A phenylalanine on one of the target's helices lies at the heart of this site, in a nonpolar patch bordered by charged side chains. The target is a DUF4154 domain-containing protein from Gammaproteobacteria, possibly just one domain of it, and its partner is a 78-residue minibinder. All structures here are modeled, and every statement about binding is a prediction drawn from them, not a measurement.

Target sequence: MVMFSLFAMTTSAAQDSELEAALLKTVFIYNFAKFTRWPENQPKTIQDALTICSIGEDNLTNNLPKLAGRVLRGKPIKIVKVNDESDLSICHVLYLAESTQSRIQEVLQSIKMKPVLTISEMDRFSQYGGMIELTQDRDKLRFIINLNNTQSSGLRLSSRLLDLATIINDEAEQ

Starting binder: MNHTAEAFLRIQTDNLKEAKKFLKKAKKKLKEGKLNKDEEEYVKKQIEIAKQFIKYYKGGITAKEYYDVVMKLFDEEN

Modelled complex:
């Protein structure tokens, strides 16, 4: 029905507010990368860019390109859209949109123990093998870090980031 | 230094009421003049981000305007 599609395209200030909030979430992604150290002896550490990859589509992935070209650790940020057939090991950061939920285990298994910082808003992401889970507690943005998953991949997170997070240490079995 | 990053994450995880309370305490601490140079710089970053966050939350500036201020503060640290 054509009216339904047009109505969705013209919806309220609430929709605009969600798009604007997604822009601010990209600053969280930027900060997570800023507080992360990757192992020195990896092929990606000699790349001329810090690569932030995304799988799936949401308002956050639509705003990630606004980070492109900004410098972290002497390298410009490169934004790359990928899928589960891509070589994900090229990513310093991998953001997974909720639309990839049905493929989450396959994706995370493909980069298990590799130094790729994984981030998602998916419920229980940090329990399914993910590293940083973005959550909202009423009107506060919060984040959960699975410390075991990050350390086992060779990543080092700054204690200043860890101090602001909810920390869990559960292993993702399988 | 990661003063802007720390200030942003701290302020962004607060609600409006906590941000206003934080702003008042930070301004008082700055006026007392007991901070060393590094502490003073961090408190000034906290104040600036808190002011802009409160304006954004109240609808006085857009998310884009708030984003631009925060990213400019990141650039100034480099």

## Mutant 1: position 75

When D to E at position 75 goes into the binder, predicted affinity falls. D75, on helix 4, forms a salt bridge with target R70. Glutamate keeps the charge but is one methylene longer, so reach may matter, though the mutant cannot be placed reliably enough to check. D75 stays.

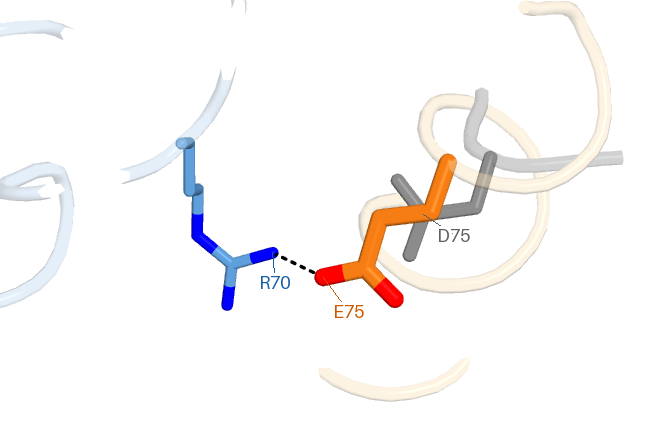
D to E at position 75 beside target R70, with the old side chain gray, the new one orange and the target blue. Only one of the repeated predictions is pictured each time, with dashes for its possible hydrogen bonds; only those that persist from model to model count as bonds in the text.

## Mutant 2: positions 9 and 68

This mutant combines L to F at position 9 with D to K at position 68, and its computed binding is weaker than the start's. L9, on helix 1, nestles among target F28, N31, F35 and L164, while D68 has no lasting contact. A phenyl ring may crowd the leucine's niche, but the new binding geometry is uncertain and the charge reversal could also contribute. Both swaps are dropped.

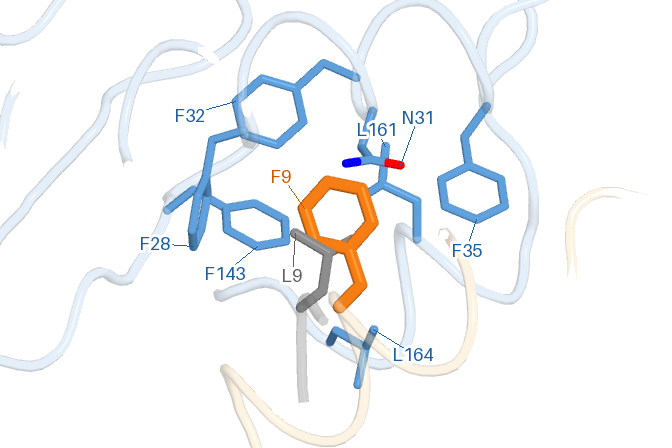
L to F at position 9, with target residues including F28, N31, F35 and L164.

## Mutant 3: positions 13 and 56

With T to Q at position 13 and Y to K at position 56, the binder probably binds far less strongly. T13 only grazes target K140 and L141, whereas Y56, on helix 3, rests against target L24. Lysine plausibly suits that leucine poorly, but the swaps come together and yield no dependable model. Neither is kept.

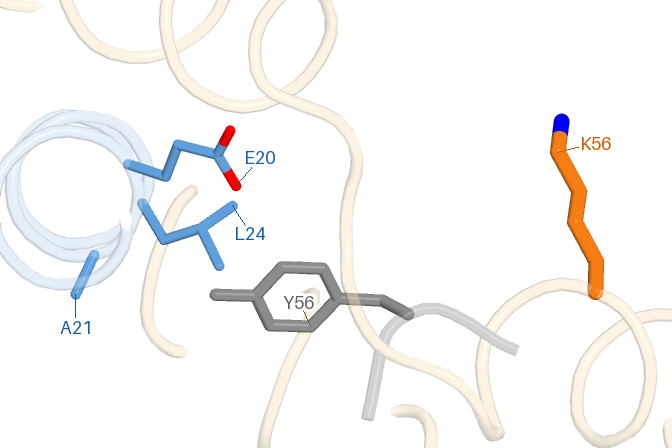
Y to K at position 56, overlaid on the earlier pose, with target E20, A21 and L24.

## Mutant 4: position 6

E to Y at position 6 shows improved predicted binding. On helix 1, E6 touches target F35 and forms a salt bridge with target R160. Tyrosine gives up both of these and lies against R160 and L164, suggesting that added nonpolar contact outweighs the lost ion pair. Elsewhere, binder Y57 settles against target D139, and target K34 trades binder A5 and F74 for N2. This becomes the best design so far.

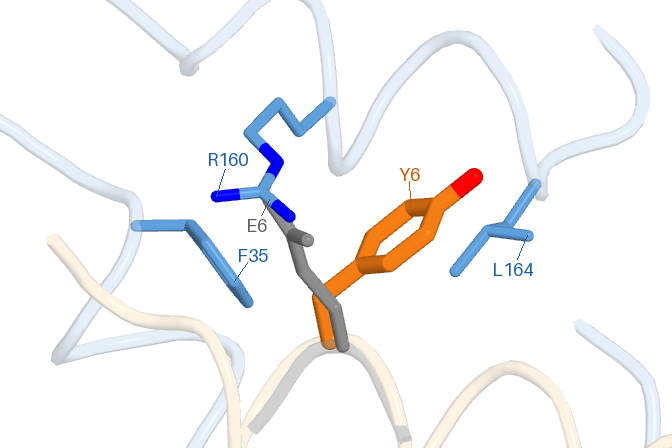
E to Y at position 6, with target F35, R160 and L164.

## Mutant 5: position 8

Against the target, F to D at position 8 is expected to make a far worse binder. F8, on helix 1, covers target V27 and F28. The mutant's placement is unresolved, but burying a carboxylate on this greasy surface would likely cost it its water without supplying a partner. F8 stays.

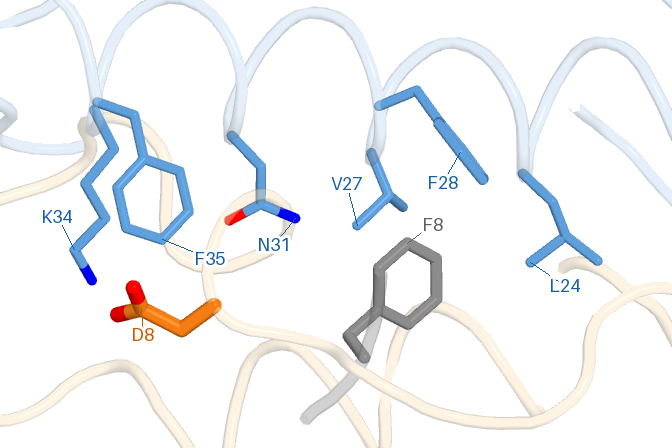
F to D at position 8, overlaid on the earlier pose, with target residues including V27 and F28.

## Mutant 6: positions 56 and 74

Y to P at position 56 plus F to I at position 74 is a strongly affinity-reducing change in the model. Y56 meets target L24, and F74, on helix 4, meets target V27, Y30 and N31. Both rings are removed, and proline, lacking a backbone NH, may also distort helix 3. No trustworthy complex emerges to separate these effects, and the pair is discarded.

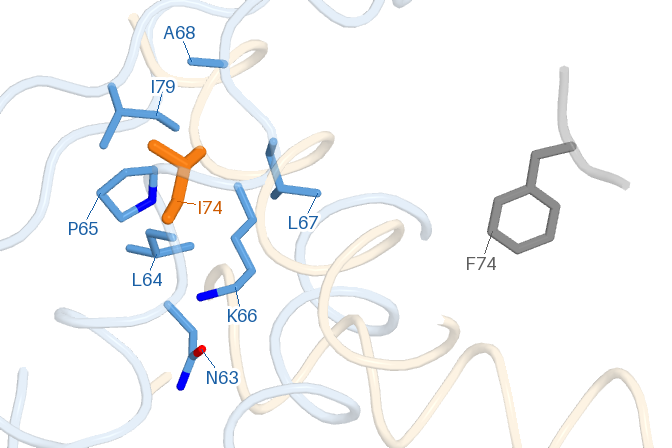
F to I at position 74, overlaid on the earlier pose, with target N63 through A68 and I79.

## Mutant 7: position 57

With Y to E at position 57 in the binder, computed affinity drops. Y57, on helix 3, leans on target D139 and hydrogen-bonds to it. Glutamate holds no steady contact, perhaps because the two acids repel, and the salt bridge from binder E18 to target K140 also disappears. Y57 stays.

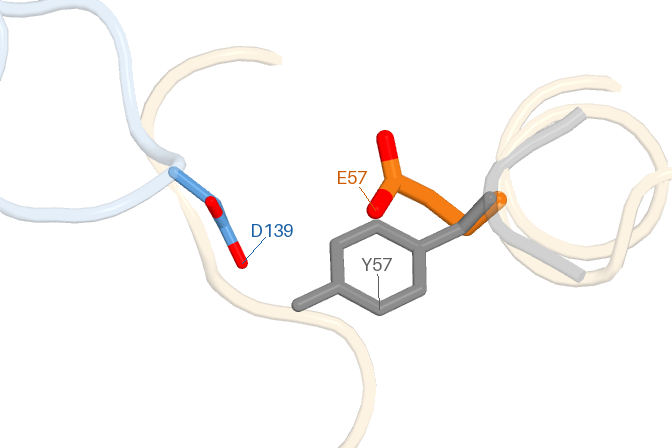
Y to E at position 57, with target D139.

## Mutant 8: position 14

Here the swap is D to M at position 14, and predicted binding is far stronger than that of the best design so far. Either side chain in this loop only brushes target D139 and K140, so direct contacts do not explain the gain. Next door, binder T13 now packs against target F28 and F143, while binder Y57 loses its hold on D139. Removing a negative charge near D139 may let this region seat better. M14 is carried forward with Y6.

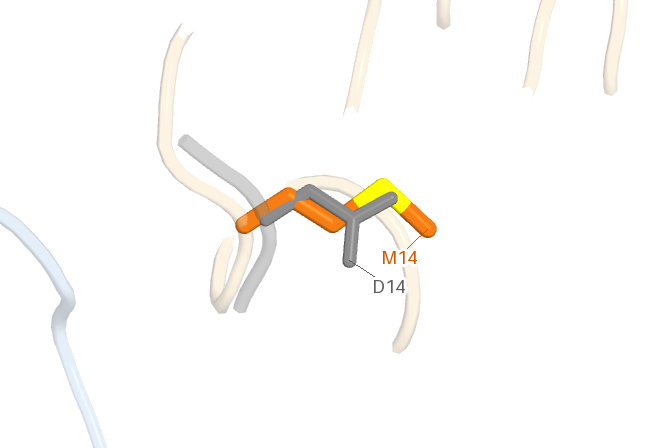
D to M at position 14, with no target residue near enough to draw.

## Mutant 9: positions 2 and 56

The mutant with N to D at position 2 and Y to I at position 56 probably binds much less strongly. Loop residue 2 keeps its contact with target F35, but I56 hardly reaches target L24, which the tyrosine covers. Lost packing is a plausible cause, although the new charge at position 2 cannot be excluded. Neither swap is kept.

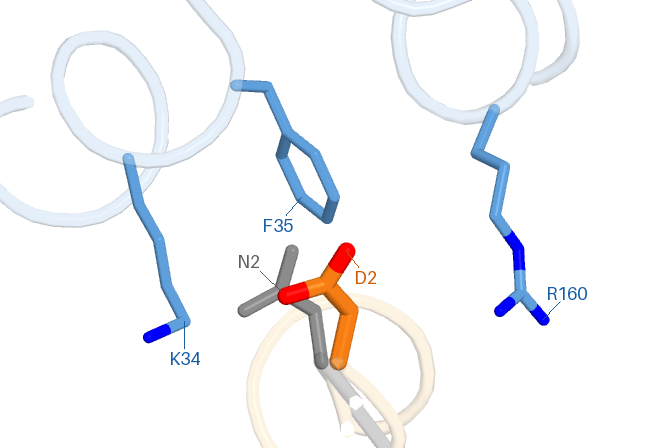
N to D at position 2, with target K34, F35 and R160.

## Mutant 10: position 1

M to P at position 1 shows essentially unchanged binding in the model. M1 just skims target R160 and proline makes no persistent contact, so the chain's tip seems to contribute little. M1 stays.

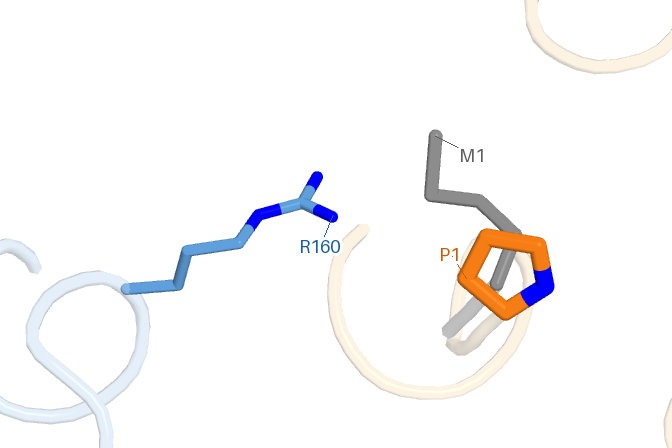
M to P at position 1, with target R160.

## Mutant 11: position 62

T to Y at position 62 makes for a far worse predicted binder. Old and new residues, in the loop before helix 4, both scarcely touch target E20. The losses lie elsewhere: binder T13, Y56 and F74 come off target F28, L24 and K34, respectively, although F74 gains V27. The bulky ring may shift how the helices sit. T62 stays.

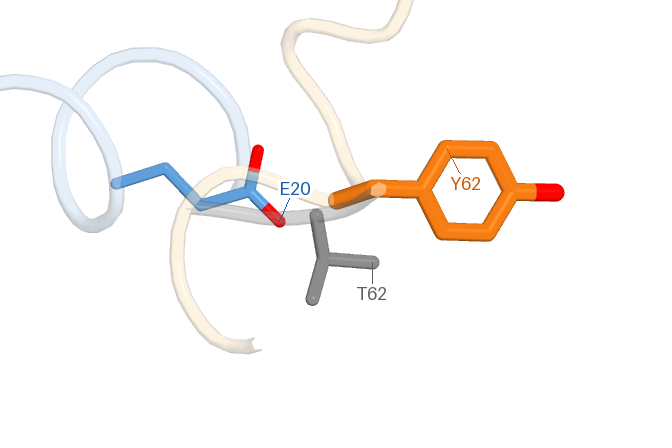
T to Y at position 62, with target E20.

## Mutant 12: positions 6 and 74

Y to E at position 6 together with F to D at position 74 is computed to enhance affinity. Residue 6 keeps target R160 but loses L164. Where F74 rests on target Y30 and K34, D74 retains the Y30 contact, adds a hydrogen bond to it and forms salt bridges with target K34 and R70.

Aspartate appears well matched to this basic rim. Since mutant 4 favors tyrosine over glutamate at position 6, D74 is the likelier source of the gain, but it is not tested alone. Both swaps are carried forward.

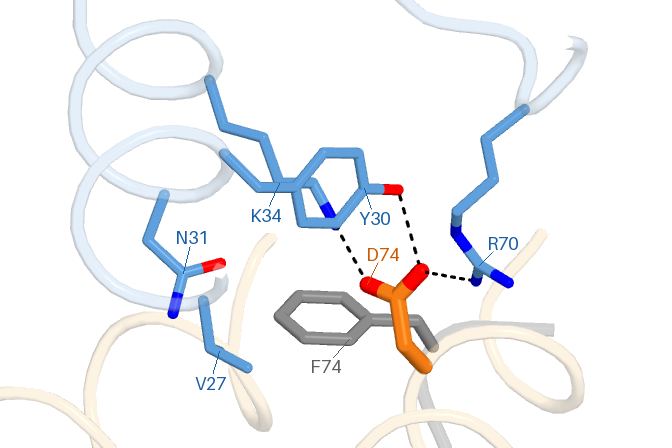
F to D at position 74, with target V27, Y30, N31, K34 and R70.

## Mutant 13: positions 1 and 57

When M to P at position 1 and Y to K at position 57 go in, predicted affinity holds. Neither residue at position 1 engages the target, and K57, like Y57 in this background, only grazes target D139. The opposite charges form no salt bridge. Neither swap is adopted.

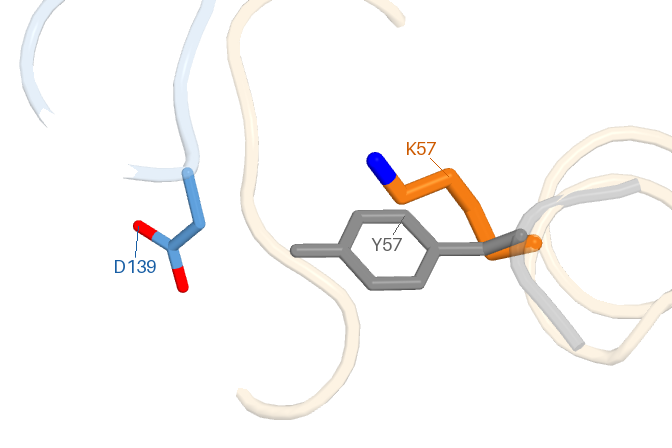
Y to K at position 57, with target D139.

## Mutant 14: position 6

For E to R at position 6, modeled binding is on par with the best design so far. Arginine keeps the contact with target R160 and adds target F35, but brings two positive charges close together. Packing and repulsion may roughly cancel. E6 stays.

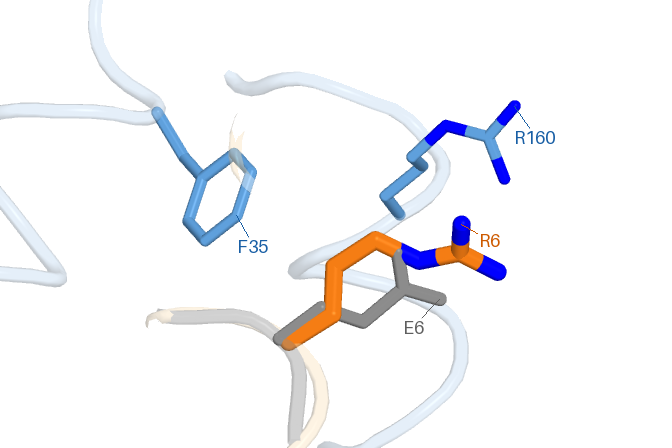
E to R at position 6, with target F35 and R160.

## Mutant 15: position 57

With Y to K at position 57 alone, the binder probably binds about as strongly. Contact with target D139 remains marginal. Binder M71 gains a backbone hydrogen bond to target R70, while binder N15 loses its hydrogen bond to D139, possibly an even trade. Y57 stays.

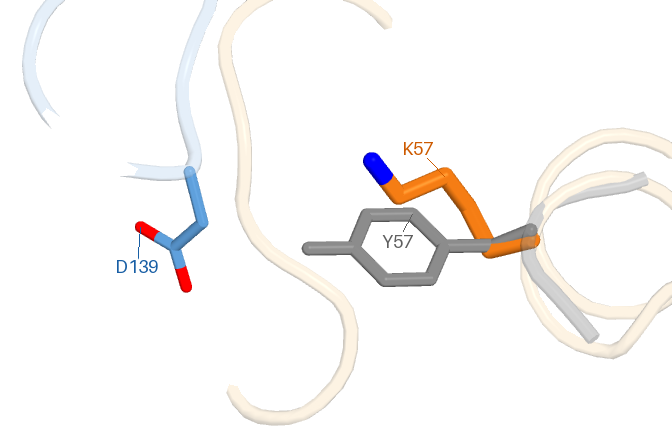
The single swap Y to K at position 57, with target D139.

## The overall best

Mutant 12 is the best design, predicted to bind far better than the start, with a confidently modeled interface. Its net swaps are D to M at position 14 and F to D at position 74.

Final binder: MNHTAEAFLRIQTMNLKEAKKFLKKAKKKLKEGKLNKDEEEYVKKQIEIAKQFIKYYKGGITAKEYYDVVMKLDDEEN

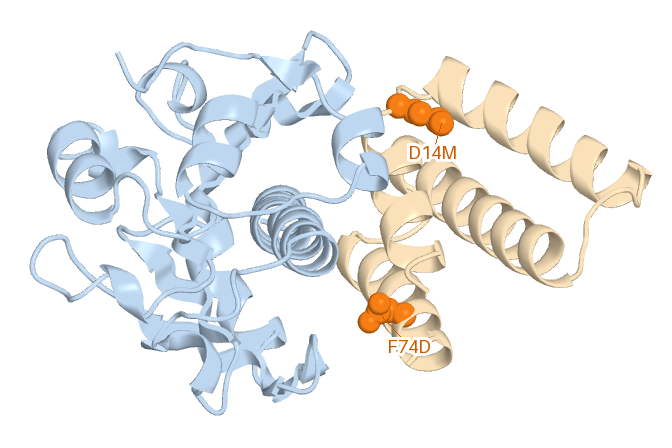
The final complex, with the target pale blue, the binder pale orange and side chains that differ from the start as orange spheres.

## What the target wants

The predictions favor nonpolar cover for the target's helical face: binder F8 and L9 over target V27, F28 and F35, and binder Y56 on target L24. The evidence for positions 9 and 56 comes only from paired swaps. Binder Y66, Y67 and M71 extend this cover in the model but are not varied.

At the rim, the models favor short acids at binder positions 74 and 75, facing target Y30, K34 and R70. Near target D139 they disfavor acids, preferring methionine at binder position 14 and accepting tyrosine or lysine at 57. Position 1 tolerates proline, and position 6 accepts either charge, with tyrosine beating glutamate when compared alone.

The predictions argue against an acid at position 8, a longer acid at 75, a bulky ring at 62 and, less certainly, enlarging L9 or replacing Y56.